Scientist: The target is a bacterial 1,4-dihydroxy-2-naphthoyl-CoA hydrolase: MTGRPLPWTGPFQDLLGYAGRVEADGAVVLELDVGERHVNQYGVAHGGITLTLLDAAGGLAALVAADAPERVATISMATNFVRGVMPGRVRAVGRVEHMGGTVAHTRMELFDAGGRLLAEAQGAYRLFRRRDAGDGGSPAP

The starting binder is an antibody Fv: VH: QVQLQQSGTELVMPGASVKMSCKASGYTFKNSVVHWVKQRPGQGLEWIGSILVRYGITSHNEKFKGKATLTVDESSSTAYMQLSSLTSEDSAVYFCSRWDTVGNDEEYWGQGTSVTVSS VL: DIVLTQSPAILSVSPGERVSFSCRASQNVNGRLHWYQQRTNESPRLIIKYANELASGIPSRFSGSGSGTDFTLSINSVESEDIADYYCQQIFSSPLTFGGGTKLELK

Predicted starting complex, target first:
């Protein structure tokens, strides 16, 4: 079945124009139509666009997978830029690979419309649950 | 050497379902996107959909939503397409193609599976 | 959906002639366009990727050009093995779509 829509995550999402869903198995899919407002002087999507989609996919995957989550914050993300991201529809996928007590470890990949890999990342996300109220990590992405 | 071996010819009755296979060898199957393409006799190519093997996540041409179901079995390195509620319009050759998501942009195609829906 | 219109439907040529195939997209596809060759009773074969990049193992007599909405595949000296159907495909957005094809025949 069609995955359920992800909730709005703030005005940065609106600024970039991506939207997302969570799949039945907990994977998060984000889509963006890369256009002129996203590219650098060479007509390639700014690396920050790629990083944002990957980070959002990983963080949201961690949030969706967590038991009784309040919020998540990015600890770290390591990214390989595989191919230039040209204008067109792209799809970022994020999935938890290991859920610890306070940290989720995720994998994220960005694909073009044809399914070619554009970038990949591994991430670590701090989990804040209602019982974790004393830990002031970074704000969620 | 990458190869895609598709299952054999299918003769089926209207209203039935058929499930065809596309078996990959020679590469890590998990790093693949598999596309499915329809070609009616004497006609052009029509994209049905694709599946990201690592995630099992699909993308479909809206025309084929509800008609075609795409799945993968990682243990056998095989992608599947099931066609449901068959009509004479579904009689065609169905191709799978595979792209390595991380590779050198090489594309491999299966030999095609012919499906004939009898009246 | 992005519609790709190929013209002409049929090209008839003699060996050694130069030919060009036209593909027009219903909107800008930003070079996200492939060309495929399909010989009779064979699977399609990628010949040009991303509008102008020659695919691995394809003879240099093939070339691609164009941008925006207008794309051209060229064969600078047709050989008998080039007799096939030729399709453009856009990978700019989902659903992926093919053109209707152009048949290359011998005179």
């Amino acid at each position: 079945m069609t995955g359920r829509p992800l909730p709005w995550t703030g005005p940065f999402q609106d600024l970039l124009g991506y939207a997302g869903r969570v799949e039945a198995d907990g994977a998060v899919v984000l889509e963006l139509d890369v256009g002129e407002r996203h590219v650098n002087q060479y007509g390639v999507a700014h690396g920050g666009i790629t990083l944002t989609l990957l980070d959002a996919a990983g963080g949201l995957a961690a949030l969706v997978a967590a038991d009784a989550p309040e919020r998540v914050a990015t600890i770290s993300m390591a990214t390989n830029f595989v191919r230039g991201v040209m204008p067109g529809r792209v799809r970022a996928v994020g999935r938890v690979e290991h859920m610890g007590g306070t940290v989720a470890h995720t994998r994220m990949e960005l694909f073009d419309a044809g399914g070619r890999l554009l970038a990949e990342a591994q991430g670590a996300y701090r989990l804040f649950r209602r019982r974790d109220a004393g830990d002031g990590g970074s704000p969620a992405p | 050497q990458v190869q895609l071996q598709q299952s054999g010819t299918e003769l089926v009755m209207p209203g039935a379902s058929v499930k065809m296979s596309c078996k990959a060898s020679g590469y890590t199957f998990k790093n693949s996107v598999v596309h499915w393409v329809k070609q009616r006799p004497g006609q052009g190519l029509e994209w049905i959909g694709s599946i990201l093997v690592r995630y099992g996540i699909t993308s479909h041409n809206e025309k084929f939503k509800g008609k075609a179901t795409l799945t993968v079995d990682e243990s056998s390195s095989t992608a599947y397409m099931q066609l449901s509620s068959l009509t004479s319009e579904d009689s065609a050759v169905y191709f799978c193609s595979r792209w390595d998501t991380v590779g050198n942009d090489e594309e491999y195609w299966g030999q095609g599976t012919s499906v004939t829906v009898s009246s | 959906d992005i519609v790709l219109t190929q013209s002409p439907a049929i090209l008839s040529v003699s060996p050694g002639e130069r030919v060009s195939f036209s593909c027009r997209a219903s909107q800008n596809v930003n070079g996200r366009l492939h060309w495929y060759q399909q010989r009779t009773n064979e699977s399609p074969r990628l010949i040009i990727k991303y509008a102008n990049e020659l695919a691995s193992g394809i003879p240099s007599r093939f070339s691609g050009s164009g941008s925006g909405t207008d794309f051209t595949l060229s064969i600078n000296s047709v050989e008998s093995e080039d007799i096939a159907d030729y399709y453009c495909q856009q990978i700019f957005s989902s659903p992926l779509t093919f053109g209707g094809g152009t048949k290359l025949e011998l005179k």

Where is the site?

Colleague: Mostly on strands, where the target's Val93, Phe111 and Leu117 lie among arginines and acidic residues, and on adjoining loops. Antibody residues carry HC or LC for heavy or light chain, each numbered sequentially; unlabelled residues are the target's. All structures and outcomes here are computed and await experimental testing.

Scientist: What does the first round, HC V33T+I57L with LC V29I+S94T, do?

Colleague: Predicted affinity rises, making this the current lead. In CDR-H1, HC Thr33 keeps valine's packing against Gly115 and adds a hydrogen bond to its backbone. HC Leu57 trades Val93 for Arg91, while the LC substitutions make little or no contact. The new hydroxyl plausibly helps, but no substitution is isolated.

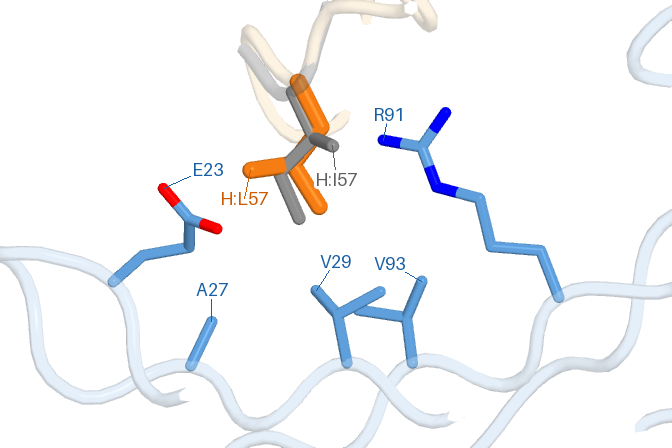
HC I57L, old side chain gray and new orange, with target Glu23, Val29, Arg91 and Val93 in blue. Throughout, dashed lines are the polar contacts of just the one model drawn; the text goes by what most predictions agree on, which may be fewer bonds.

Scientist: And HC Y55L+V102L?

Colleague: It scores far below the current lead, with no reliable pose. In CDR-H2, HC Tyr55 lies against Val93, Arg95 and Phe111 and hydrogen-bonds to Glu109, whereas HC Val102 only grazes the target. Losing the ring and hydroxyl seems the likelier cause.

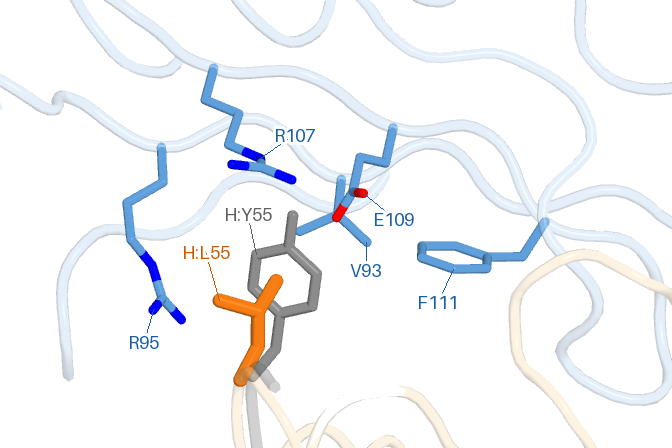
HC Y55L overlaid on the earlier pose, with target Val93, Glu109 and Phe111.

Scientist: HC S59T with LC S93R?

Colleague: Predicted affinity is lower. Both serines are peripheral; HC Thr59 adds a hydrogen bond to Arg91, and LC Arg93 a salt bridge to Asp33. These contacts don't explain the decline.

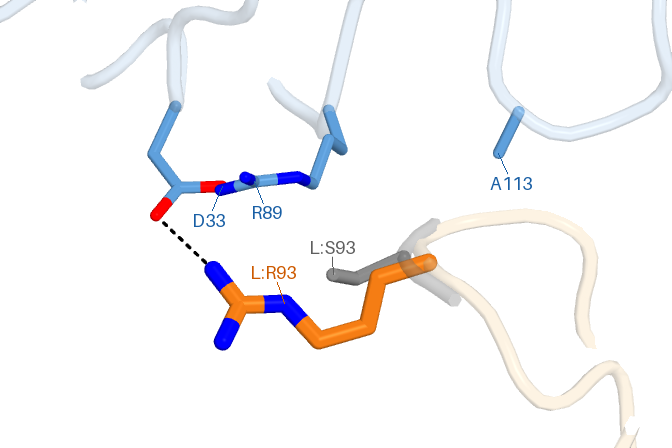
LC S93R with target Asp33, Arg89 and Ala113.

Scientist: What about HC L52I+V102R?

Colleague: Predicted affinity is higher, and both carry forward. HC Ile52 stays against Phe111. In CDR-H3, HC Arg102 rests on Leu117 and forms salt bridges with Glu109 and Glu120, which valine cannot do. That pairing probably outweighs repulsion from nearby Arg107.

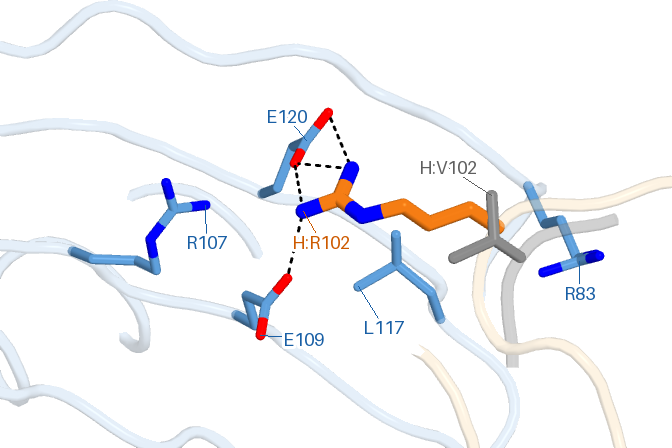
HC V102R with target Arg107, Glu109, Leu117 and Glu120.

Scientist: HC L57K+W99D with LC N30I+S93Y?

Colleague: Predicted affinity falls steeply, and no dependable pose emerges. HC Leu57 lies against Val29 and Arg91, where lysine might be repelled. The contacts of HC Trp99 with Arg116 and LC Asn30 with Pro87 are also at stake, so the cause is unresolved.

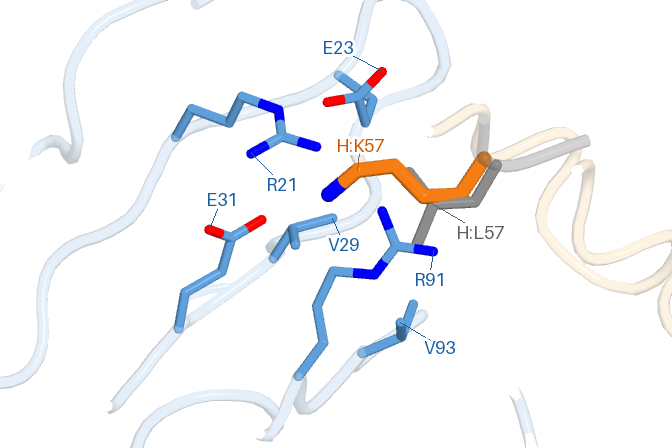
HC L57K overlaid on the earlier pose, with target Glu23, Val29 and Arg91.

Scientist: How does HC R54K+W99L+D105G fare?

Colleague: It scores far below the current lead, and its placement is uncertain. Glycine cannot keep HC Asp105's salt bridges to Arg83 and Arg116, and lysine may not reproduce HC Arg54's pairing with Glu109.

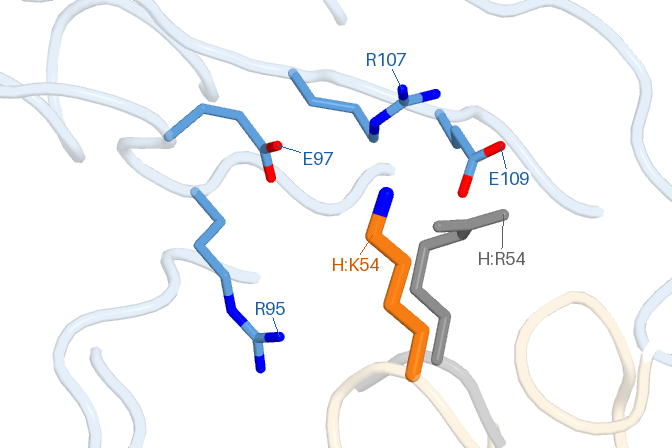
HC R54K overlaid on the earlier pose, with target Arg95, Arg107 and Glu109.

Scientist: And HC Y55W+W99Y+R102Y?

Colleague: Predicted affinity is much lower, and the antibody shifts. HC Trp55 only brushes Leu63 and Val64, and neither new tyrosine holds a contact. Perhaps tryptophan is too bulky there, though the HC Arg102 salt bridges also vanish.

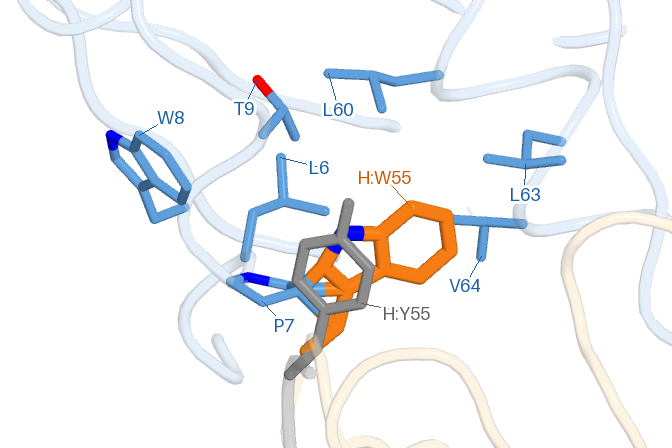
HC Y55W, the old binder overlaid on the new pose, with target Leu63 and Val64.

Scientist: HC W99R+R102V?

Colleague: Predicted affinity falls. HC Val102 retains Leu117 but cannot pair with the glutamates. HC Arg99 loses tryptophan's contact with Arg116, possibly through charge repulsion.

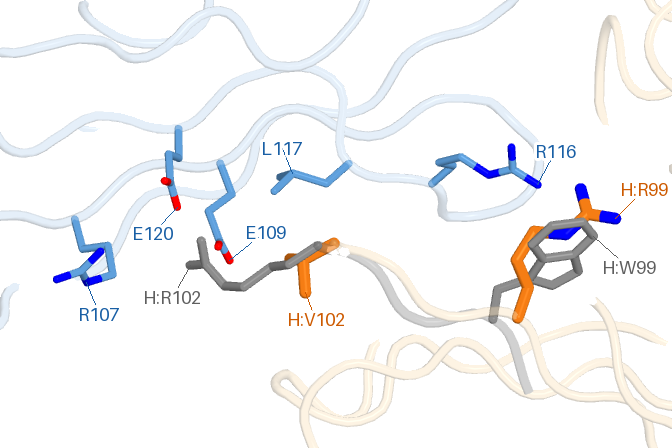
HC W99R+R102V with target Glu109, Arg116, Leu117 and Glu120.

Scientist: What of HC R54P+T58S+S59N with LC R32Y?

Colleague: This round scores far below the current lead. HC Asn59 gains a hydrogen bond to Arg91 as HC Ser58 loses one, and LC Tyr32 bonds to Met86's backbone. Both replaced arginines lose salt bridges, HC Arg54 with Glu109 and LC Arg32 with Asp112, and proline may also distort CDR-H2.

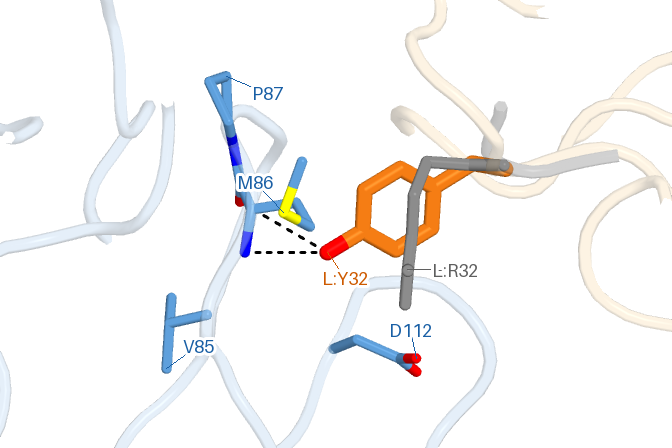
LC R32Y with target Met86, Pro87 and Asp112.

Scientist: HC R54S with LC F92E?

Colleague: Predicted affinity falls sharply, leaving no trustworthy pose. Serine cannot form the Glu109 salt bridge, and glutamate probably suits Pro87 and Gly88 poorly compared with the ring of LC Phe92 in CDR-L3.

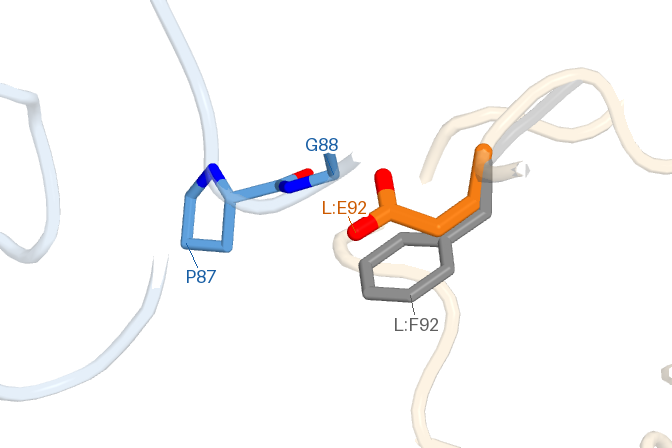
LC F92E overlaid on the earlier pose, with target Pro87 and Gly88.

Scientist: And HC T101Y+N104D with LC R32L?

Colleague: It scores above the current lead and replaces it. HC Tyr101 gives up threonine's backbone hydrogen bonds to Arg83 and Leu117 but covers both Phe111 and Leu117, which may suit that hydrophobic patch. HC Asp104 makes no lasting contact. LC Leu32 keeps Met86 without the Asp112 salt bridge, and LC Tyr50 now hydrogen-bonds to Asp112, so that bridge appears dispensable.

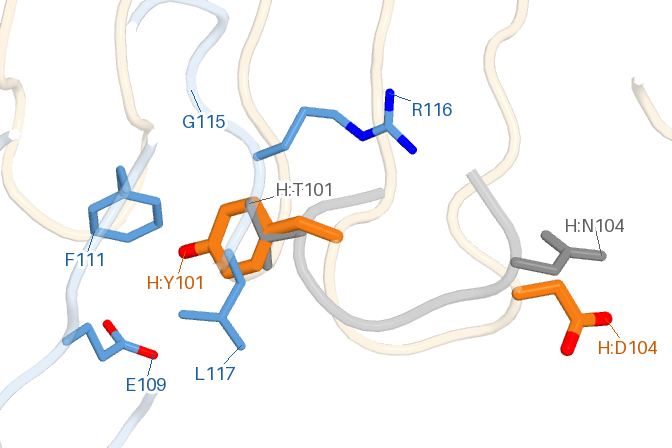
HC T101Y+N104D with target Phe111, Arg116 and Leu117.

Scientist: What does LC I91D+L96K do?

Colleague: Predicted affinity is far lower. LC Asp91 turns a glancing contact into a salt bridge with Arg116, but LC Lys96 loses leucine's packing on Ala113, and LC Tyr50 releases Arg83 and Asp112. Burying charges beside this loop may cost more than the bridge returns.

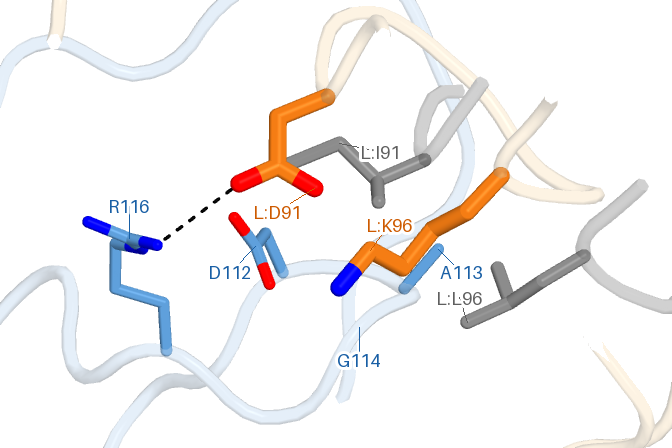
LC I91D+L96K with target Asp112, Ala113, Gly114 and Arg116.

Scientist: HC Y55M+Y101F+R102H with LC F92Y?

Colleague: That scores far below the current lead. HC Phe101 and LC Tyr92 preserve their contacts. HC Met55 loses Phe111 and the Glu109 hydrogen bond, and HC His102 loses the salt bridges, making those the likelier causes.

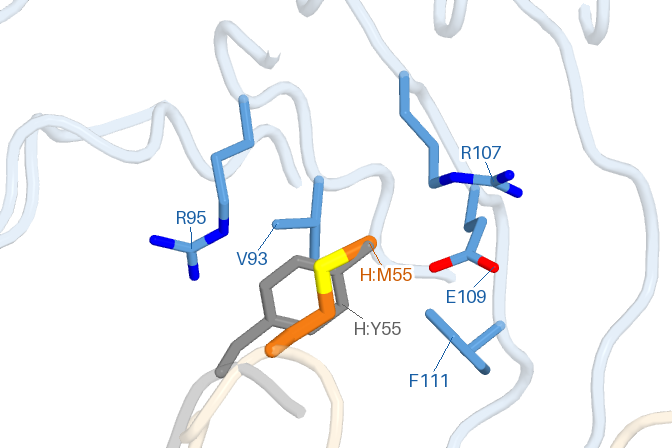
HC Y55M with target Val93, Arg95, Glu109 and Phe111.

Scientist: How about HC W99L with LC F92H?

Colleague: Predicted affinity rises, and both are kept. HC Leu99 still lies against Arg116, suggesting it was not the main problem in HC R54K+W99L+D105G. LC His92 releases Pro87 but retains Gly88 and the backbone hydrogen bond with Arg89. The benefit may be indirect, as HC Glu107 now pairs with Arg116 and LC Ile91 settles against Gly114.

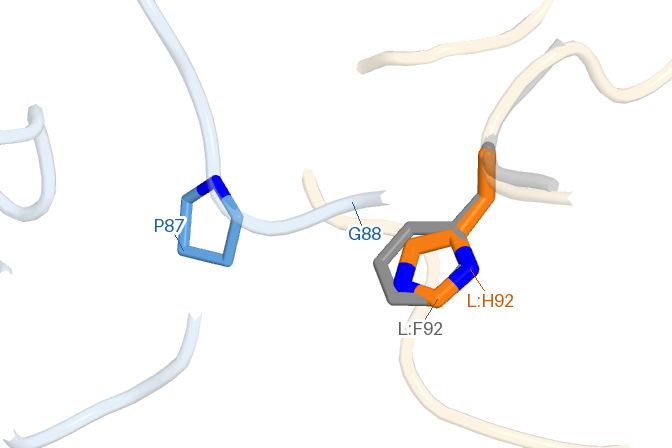
LC F92H with target Pro87 and Gly88.

Scientist: HC L57Y with LC I91V?

Colleague: Predicted affinity is lower. Both preserve their packing, and HC Tyr57 adds a hydrogen bond to Glu31. Arg91 swaps its bond with HC Thr58's backbone for one with HC Ser59. The contacts offer no clear explanation.

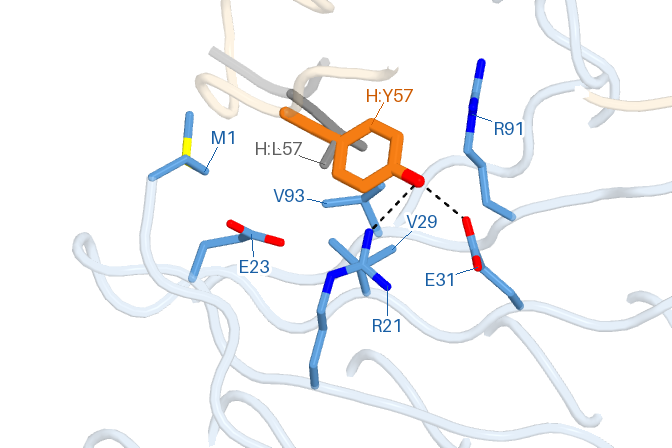
HC L57Y with target Val29, Glu31 and Arg91.

Scientist: Which design is best overall?

Colleague: The one carrying HC V33T+L52I+I57L+W99L+T101Y+V102R+N104D and LC V29I+R32L+F92H+S94T. Its modelled interface is confident, and its predicted affinity is far higher than the starting design's: VH: QVQLQQSGTELVMPGASVKMSCKASGYTFKNSTVHWVKQRPGQGLEWIGSIIVRYGLTSHNEKFKGKATLTVDESSSTAYMQLSSLTSEDSAVYFCSRLDYRGDDEEYWGQGTSVTVSS VL: DIVLTQSPAILSVSPGERVSFSCRASQNINGLLHWYQQRTNESPRLIIKYANELASGIPSRFSGSGSGTDFTLSINSVESEDIADYYCQQIHSTPLTFGGGTKLELK

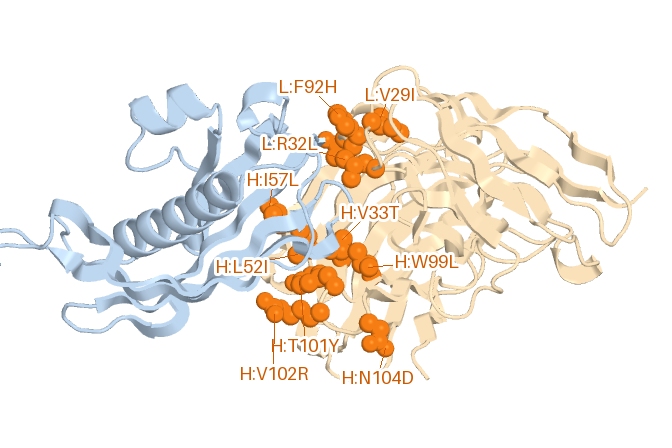
The final complex, target pale blue and binder pale orange, with side chains changed from the start as orange spheres.

Scientist: So what does this target want from a binder?

Colleague: The predictions favor tyrosines at HC 55 and HC 101 over the Val93, Phe111 and Leu117 patch, surrounded by matched charges: HC Arg54 for Glu109, HC Arg102 for Glu109 and Glu120, HC Asp105 for Arg83 and Arg116, and HC Glu107 for Arg116. They favor hydrogen bonds to the target's backbone from HC Thr33, HC His35 and LC His92, and aliphatic side chains at HC 52, 57 and 99 and LC 32, 91 and 96.

Because substitutions come in groups, individual roles remain inferences. Still, the predictions disfavor designs that replace HC Arg54, Tyr55, Arg102 or Asp105, or put charges at HC 57 or 99 or LC 91, 92 or 96. An extra polar contact at the rim does not by itself ensure higher predicted affinity.